# Side-chain requirements of a minibinder against a bacteriocin immunity protein

The target was a bacteriocin immunity protein from *Lacticaseibacillus camelliae*, possibly a single domain of it. Its binding site comprised helical segments and the loop joining them, offering small or aliphatic side chains and exposed backbone groups.

Target sequence: MMSKDKAPNLLQQVDQLLADDATPAKEVAILQSAKADLTKHVYEPRVAADLQRQLSPLAARGQLSSAGVHFLSWLAASYHGWGQRGMGMTEL

Starting binder, 63 residues: SMRRVFLYGYGRAVENGNAENAEGYLDALSRMLSPRELRRLRRAAASKSGGRELRRVVRELAA

Predicted complex (target, then binder):
């Protein structure tokens, strides 16, 4: 379960989803981009905000897998404020 | 907000007949909605209104 345990390592969470054969191709592409950023040492709250920005449209269209939904929920809980302030879902 | 994202996502997953995805959204929403709001959403999803009631309830809860 990837929920409220407050895992401190975003890369670990991303790698777990990428290792899951059930992860849909659209989600894989987004996760691979996040992994590349993390490997280049991009600031993790920034990567989390970018993930939320990219996954949320899929979620709102009902196209995000259950594992993706749980991950997005974990991101929002773990990086509260960063997703809203830095990359702002309200900007649009 | 994540509440709005998941409400709209749930409505769409149900309309698309994607039961596995719909379950994921509902699980996430169970931690965001009151028991009464969740019950209202579930009832709307079971309605034989061709999805009209679910869309209405989703919009009201997301407001």
């Amino acid at each position: 379960m990837m929920s409220k345990d407050k895992a401190p390592n975003l890369l670990q969470q991303v790698d777990q989803l990428l290792a899951d054969d059930a992860t849909p191709a659209k989600e894989v592409a987004i996760l691979q981009s996040a992994k590349a950023d993390l490997t280049k040492h991009v600031y993790e709250p920034r990567v989390a905000a970018d993930l939320q920005r990219q996954l949320s449209p899929l979620a709102a269209r009902g196209q995000l897998s259950s594992a993706g939904v749980h991950f997005l929920s974990w991101l929002a809980a773990s990086y509260h404020g960063w997703g809203q302030r830095g990359m702002g879902m309200t900007e649009l | 907000s994540m509440r709005r994202v998941f409400l709209y996502g749930y409505g769409r997953a149900v309309e698309n007949g994607n039961a596995e995805n719909a379950e994921g959204y509902l699980d996430a929403l169970s931690r965001m909605l009151s028991p009464r709001e969740l019950r209202r959403l579930r009832r709307a999803a079971a309605s034989k209104s061709g999805g009209r009631e679910l869309r209405r309830v989703v919009r009201e809860l997301a407001a």

Helix 1 of the binder lay against the target's A59, A60, R61 and the V69–A76 stretch, while helix 2 reached the target's G62–S66 region. Each mutant was made from the current lead, initially the starting binder, and compared with it. None of these proteins was made or assayed, so all structures and binding effects are predictions.

## 1. N21Q

Binder N21, in helix 2, hydrogen-bonded to the backbone of the target's G62 and L64. N21Q was expected to leave affinity essentially intact, and the lead was unchanged. Glutamine kept the same bonds, suggesting that the loop could accommodate an amide of either length.

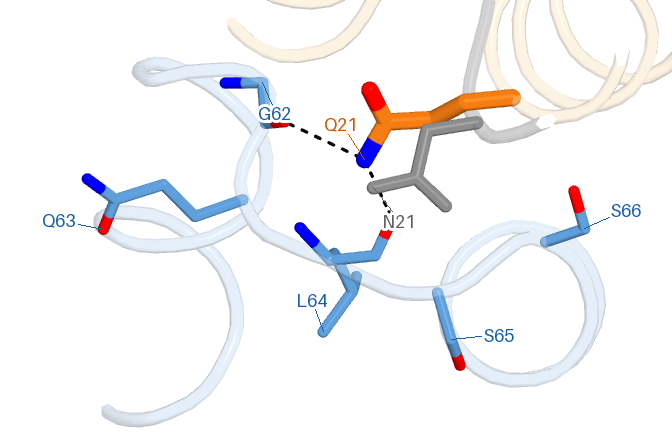
N21Q beside target residues G62 to S66, with the old side chain gray, the new one orange and the target blue. Dashes in these pictures mark polar contacts in a single prediction; only those that persist from model to model count as bonds in the text.

## 2. Y8G/N21L/K48R

These swaps replaced Y8 in helix 1, which grazed the target's A60, the loop-binding N21, and K48, a binder loop residue without steady contact. There was reason to expect far stronger binding, and this mutant became the current lead.

The pose shifted: L21 packed against the target's S66, and binder R31 gained a hydrogen bond to the target's S73. G8 still only grazed the target, and R48 stayed clear. Trading polar bonds for nonpolar packing may have seated helix 2 better, although no swap could be credited individually.

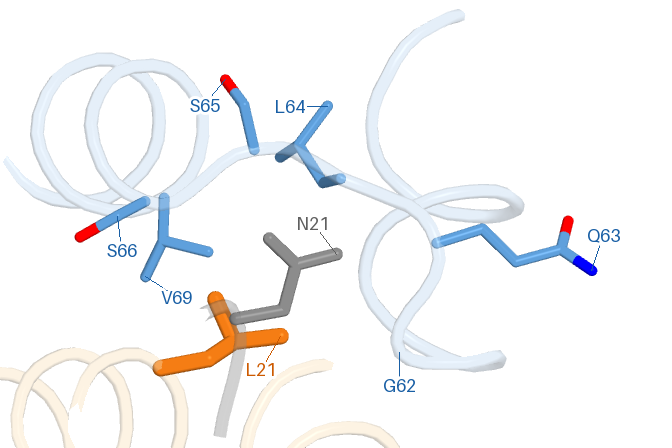
N21L beside target residues G62 to S66 and V69.

## 3. R12L

Binder R12, in helix 1, rested against the target's R61. R12L yielded a binder predicted to grip far less firmly. Leucine still packed against R61, so the contacts did not explain the loss. Arginine's reach or its guanidinium group, which can stack on another despite their like charges, may have mattered.

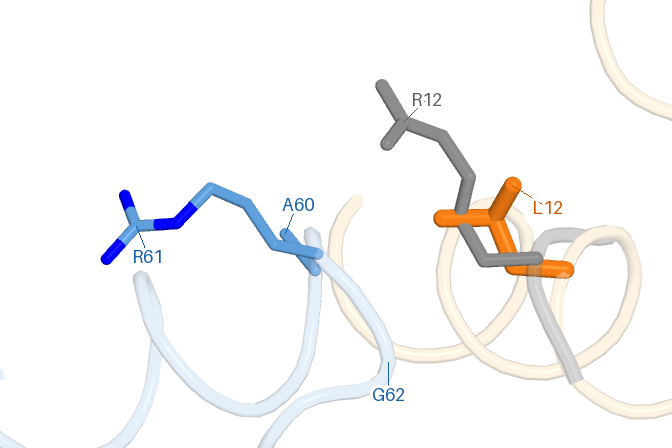
R12L with target residues A60, R61 and G62.

## 4. G9D/L21V

Binder G9, in helix 1, formed a backbone-to-backbone hydrogen bond with the target's A60, while L21 lay against the target's S66. G9D/L21V was expected to lower affinity sharply, and no reliable pose emerged. Aspartate plausibly forced bulk and charge between closely apposed backbones, though the shorter valine may also have contributed.

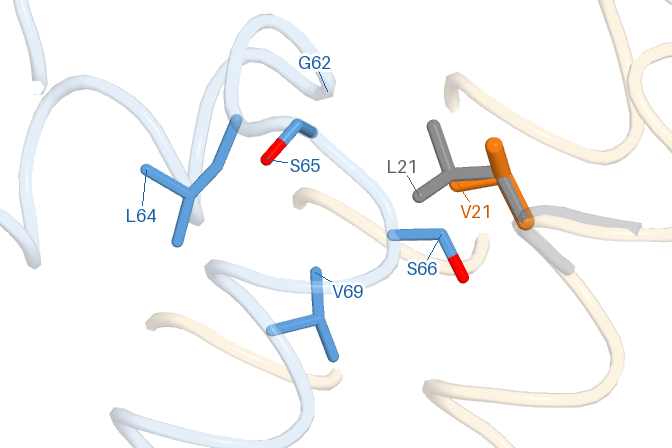
L21V laid onto the earlier pose, near target residues G62, L64, S66 and V69.

## 5. Y25L

Binder Y25, in helix 2, hydrogen-bonded to the backbone of the target's A59 and packed against A59 and V69. The model gave reason to expect weaker binding with Y25L. Leucine retained only the V69 contact, and binder L21 moved from the target's S66 to G62. Tyrosine apparently suited this spot by combining a packing surface with a hydroxyl that reached the backbone.

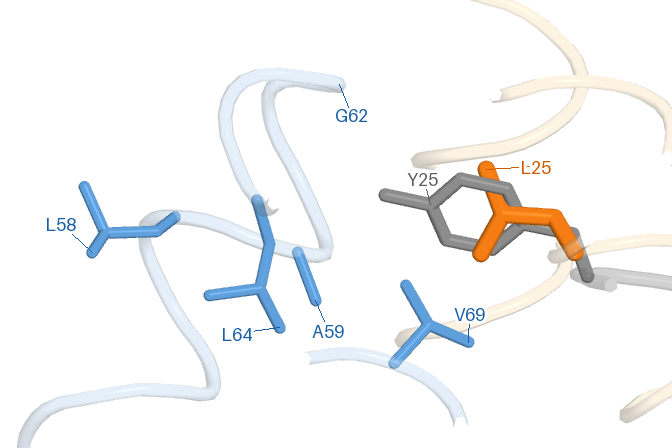
Y25L with target residues A59, G62, L64 and V69.

## 6. G9F

This swap placed an aromatic ring where binder G9 met the backbone of the target's A60. The resulting binder was predicted to hold the target far less firmly. It adopted a different pose, with F9 against the target's V69, L72 and S73, the patch previously covered by binder F6. The original arrangement probably had no room for the ring.

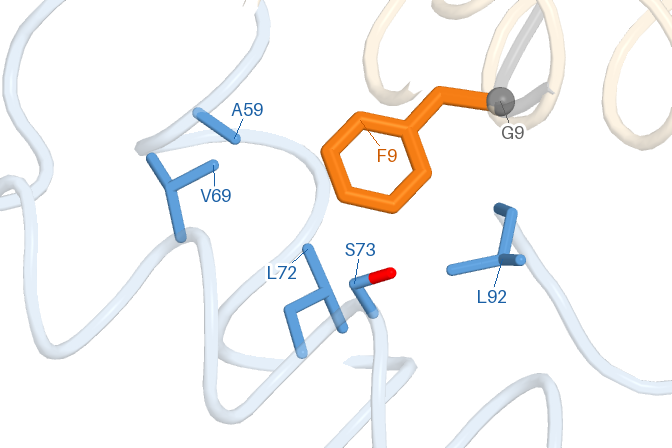
G9F, with the old binder laid onto the new pose, near target residues V69, L72 and S73.

## 7. G24A/M32Y/E60R

In helix 2, binder G24 brushed the target's V69 and H70; neither M32 nor E60, in helix 4, made steady contact. Together the swaps were expected to reduce affinity greatly. The binder docked differently, with A24 just reaching the target's A60 and R61, and Y32 and R60 making no lasting contact. The contacts did not reveal which swap was responsible.

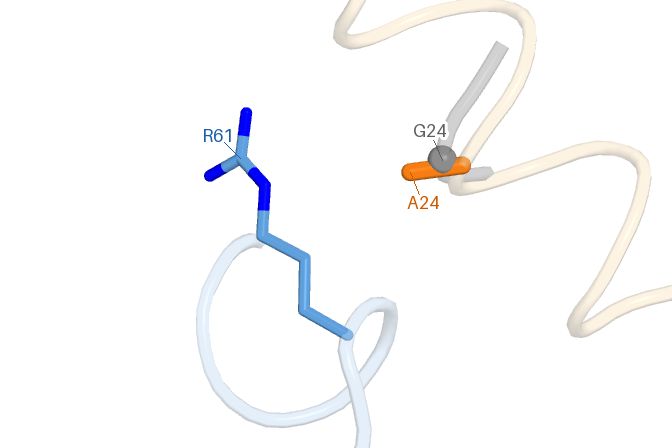
G24A, with the old binder laid onto the new pose, near target residue R61.

## 8. F6Y/R12A/A28I

Binder F6, in helix 1, covered the target's V69, L72 and S73, R12 lay on the target's R61, and A28, in helix 2, grazed the target's S73. There was reason to expect much weaker binding from this mutant, which could not be placed with confidence. An added hydroxyl, a truncated arginine or crowding by isoleucine could each have been responsible.

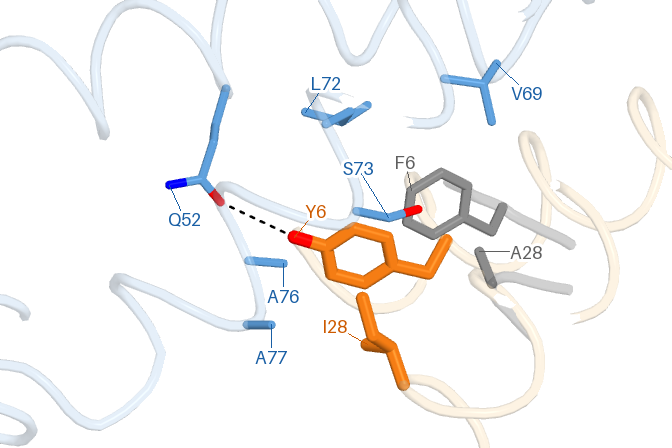
F6Y and A28I with target residues including V69, L72, S73 and A76.

## 9. L21N/R48K

These swaps restored the starting residues at L21, which contacted the target's S66, and R48, which lacked steady contact. They yielded a far looser predicted grip. N21 bonded to the backbone of the target's L64, and K48 remained clear. Because G8 was retained, Y8G alone could not account for the gain in mutant 2. Position 21, being at the interface, was the likelier contributor.

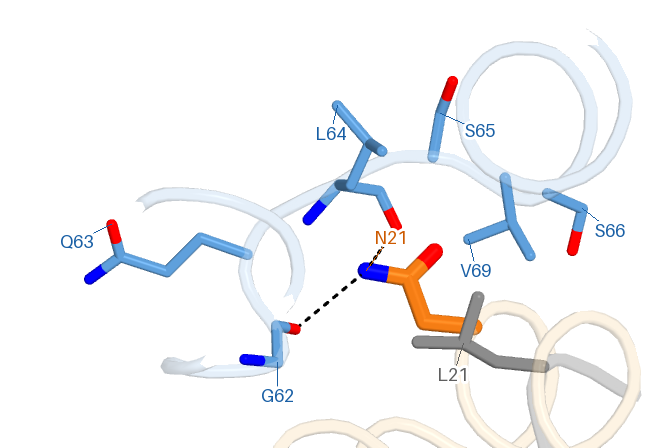
L21N beside target residues G62 to S66 and V69.

## 10. G9A/L21K/Y25E

Binder G9, L21 and Y25 engaged the target's A60, S66 and A59/V69, respectively. The combined swaps were expected to lower affinity. The pose changed, and none of the new residues held a steady contact. Charged side chains probably suited this uncharged patch poorly, but their effect could not be separated from that of the methyl added at position 9.

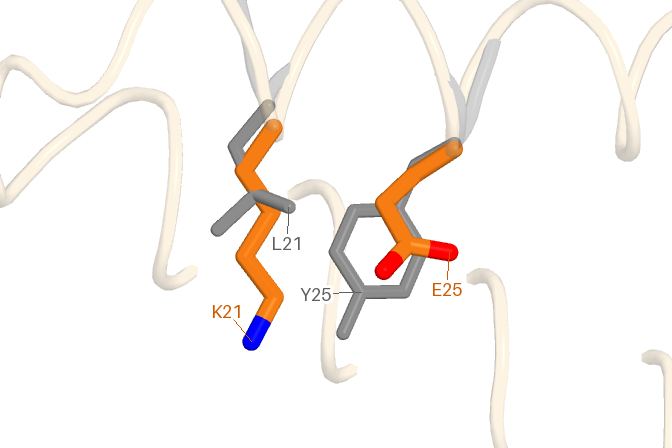
Y25E and L21K, with the old binder laid onto the new pose and no target residue close enough to draw.

## 11. N16R/M32Y

Neither binder N16, in helix 1, nor M32, in helix 2, touched the target consistently. There was reason to expect stronger binding from N16R/M32Y, which became the current lead.

R16 hydrogen-bonded to the backbone of the target's R61 and G62. Y32 only brushed the target's A76, with which binder M2 lost contact. A longer donor reaching exposed carbonyls offered the simplest explanation, although the swaps were not separated.

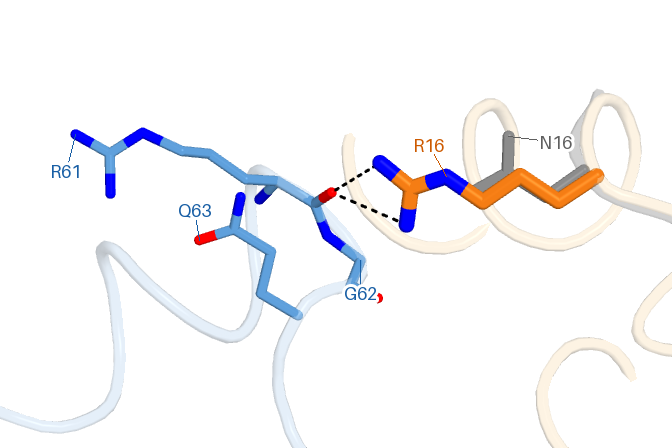
N16R with target residues R61, G62 and Q63.

## 12. R16Q

This swap removed the charge from binder R16, which bonded to the backbone of the target's R61 and G62. It yielded a binder predicted to grip about as firmly, and the lead kept R16. Glutamine preserved the bond to G62, suggesting that reach and hydrogen bonding mattered more here than charge.

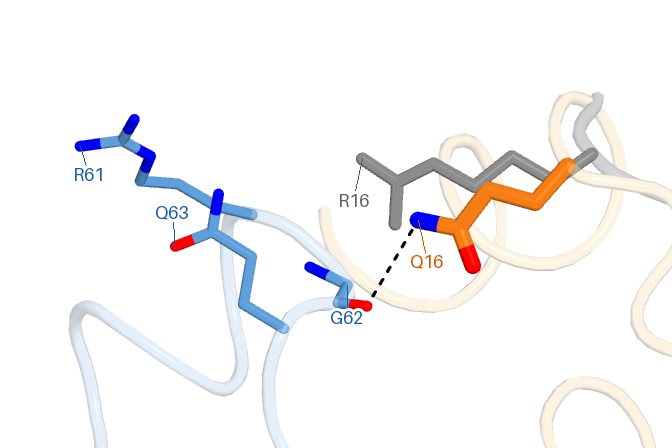
R16Q with target residues R61, G62 and Q63.

## 13. G9K/R12E/R31Y

Binder G9 and R12 met the target's A60 and R61, and R31, in helix 2, now lay against the target's A77. These swaps were expected to lower affinity severely, and no dependable pose was found. Lysine at the tight backbone contact was a likely obstacle, which any attraction between E12 and the target's R61 apparently failed to offset. The role of Y31 was unresolved.

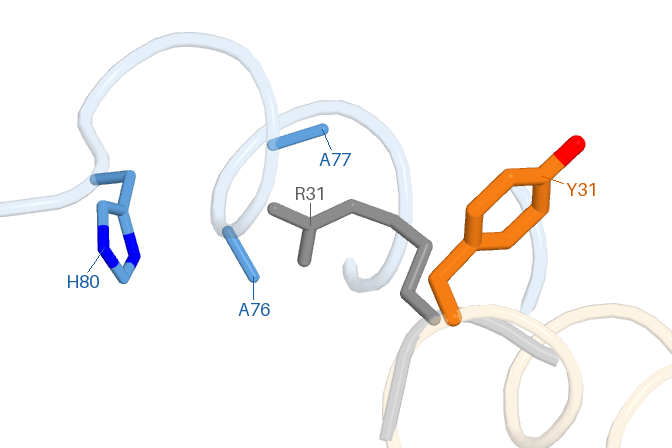
R31Y laid onto the earlier pose, near target residues A76, A77 and H80.

## 14. M2Q/R12K

In helix 1, binder M2 packed against the target's L72, and R12 against the target's R61. Modelling gave reason to expect weaker binding with M2Q/R12K. Q2 left L72, hydrogen-bonded to the target's Q52 and S56 and touched A76, while K12 stayed on R61. The new polar bonds may not have repaid the loss of hydrophobic packing, or lysine may have been an inadequate substitute for arginine.

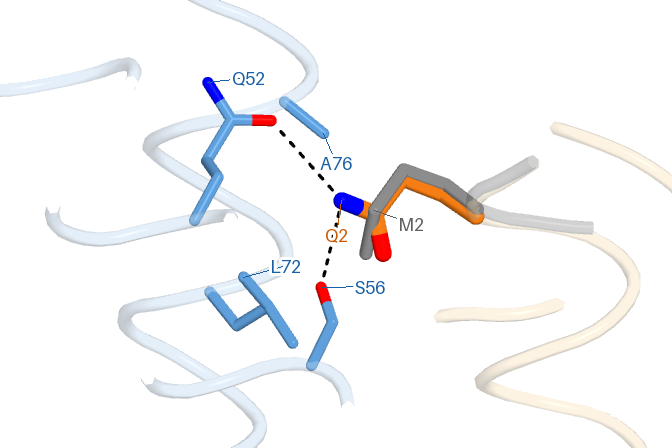
M2Q with target residues Q52, S56, L72 and A76.

## 15. V5W/Y25Q

Binder V5, in helix 1, sat against the target's S56, A59 and A60, and Y25 engaged the target's A59 and V69. The mutant's predicted grip was far weaker, and its placement was uncertain. Tryptophan may have overfilled a space suited to valine, while glutamine lacked tyrosine's ring and reach.

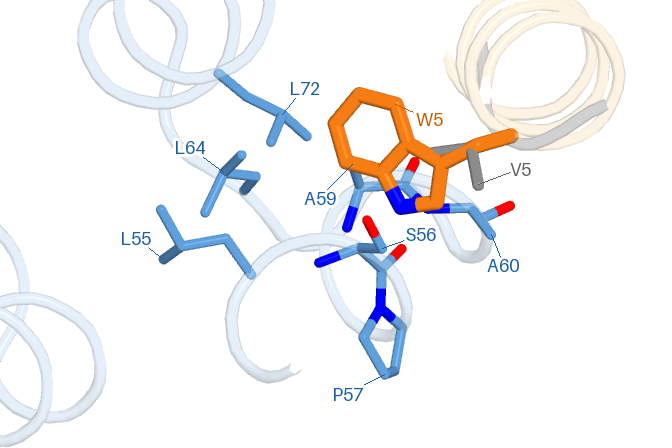
V5W laid onto the earlier pose, near target residues including S56, A59 and A60.

## 16. G24A

Binder G24, in helix 2, made only glancing contact with the target's V69. G24A was expected to raise affinity, and this mutant became the current lead.

A24 packed against the target's S66, V69 and H70. Its methyl probably filled a small gap, and alanine also favors a helix more than glycine does. With both A24 and Y32 now accepted, E60R became the main suspect in mutant 7, although that mutant also lacked R16.

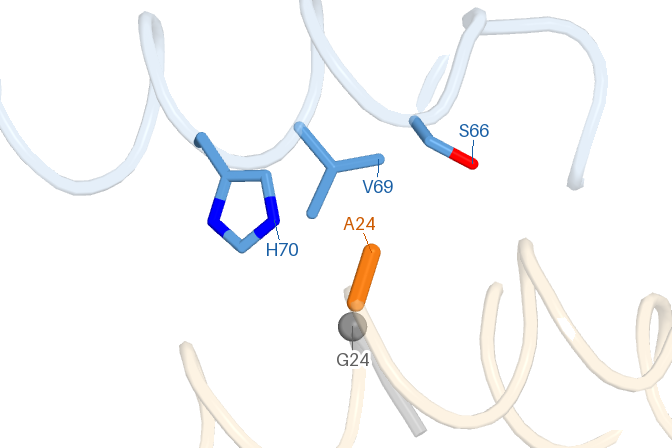
G24A with target residues S66, V69 and H70.

## 17. F6N

The ring of binder F6 lay across the target's V69, L72 and S73. There was reason to expect far weaker binding with F6N. Asparagine made no steady contact, and binder D27 lost its packing against the target's H70. A short polar group presumably could not cover this largely hydrophobic patch, and its effect appeared to spread to helix 2.

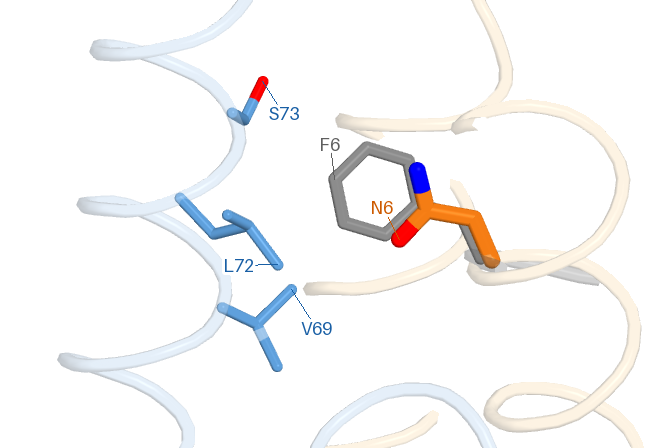
F6N with target residues V69, L72 and S73.

## 18. M2F/G9N/R12Q

Along helix 1, binder M2, G9 and R12 contacted the target's L72, A60 and R61, respectively. The swaps yielded a binder predicted to hold much less firmly, with no trustworthy pose. Changes at positions 9 and 12 had each been unfavorable alone, so little could be inferred about F2.

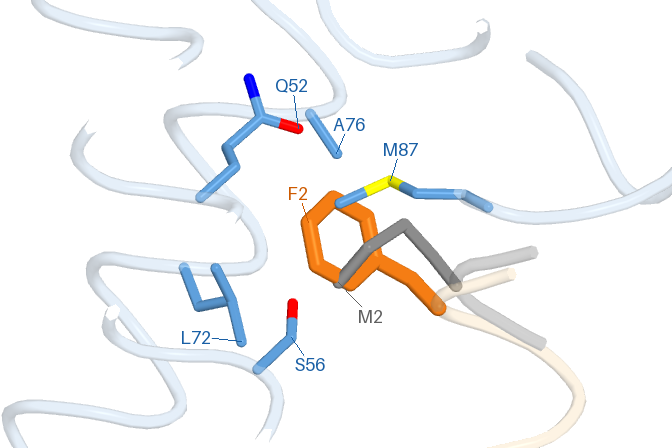
M2F with target residues including Q52, S56, L72 and A76.

## 19. A28M/V58T

Binder A28 lightly touched the target's V69 and S73, whereas V58, in helix 4, had no steady contact. A28M/V58T was expected to lower affinity greatly. M28 packed against S73 and T58 stayed clear, so the contacts gave no obvious explanation. Methionine may have crowded the interface, or threonine may have destabilized the binder's fold.

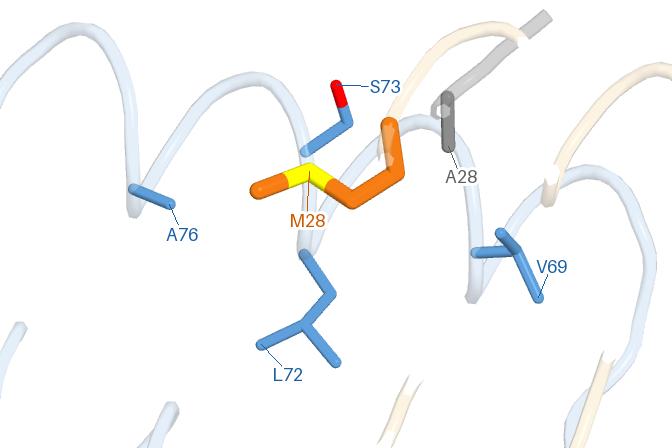
A28M with target residues V69, L72, S73 and A76.

## What the target favors in a binder

The best design was mutant 16, which carried Y8G/N16R/N21L/G24A/M32Y/K48R. It had a confidently modelled interface and was predicted to bind far more strongly than the starting binder.

Final sequence: SMRRVFLGGYGRAVERGNAELAEAYLDALSRYLSPRELRRLRRAAASRSGGRELRRVVRELAA

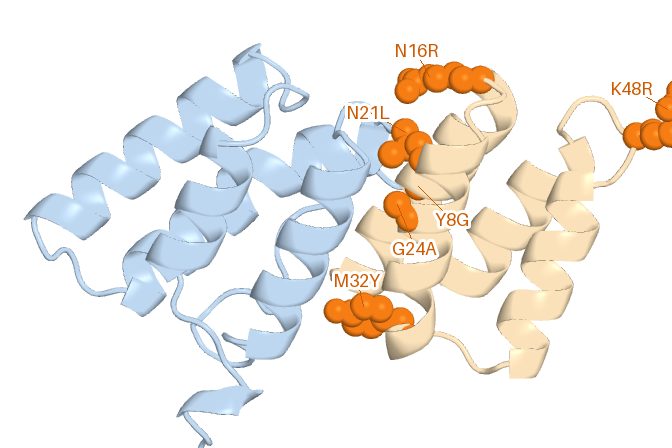
The final complex, with the target pale blue, the binder pale orange and side chains that differ from the start as orange spheres.

On binder helix 1, the predictions favored an aromatic F6 over the target's V69, L72 and S73, glycine at position 9 against the backbone of the target's A60, and arginine at position 12 beside the target's R61. A long hydrogen-bond donor, arginine or glutamine, suited position 16. Nonpolar M2 and compact V5 were retained, though neither was varied alone.

On helix 2, the predictions favored Y25 for both packing and bonding at the target's A59, alanine at position 24 against the target's S66, V69 and H70, and probably leucine at position 21. Binder S1, E20, D27 and R31 completed the interface at the target's M87, S66, H70 and A77, respectively, but their individual value was not established.

The predictions argued against adding a side chain at binder position 9, replacing R12, or removing the rings at positions 6 and 25. On evidence from combined swaps only, they also discouraged bulk at positions 5 and 28 and charge at positions 21 and 25. Overall, they favored small residues where the helices approached the target closely, nonpolar cover for its aliphatic patch, and donors long enough to reach its exposed backbone.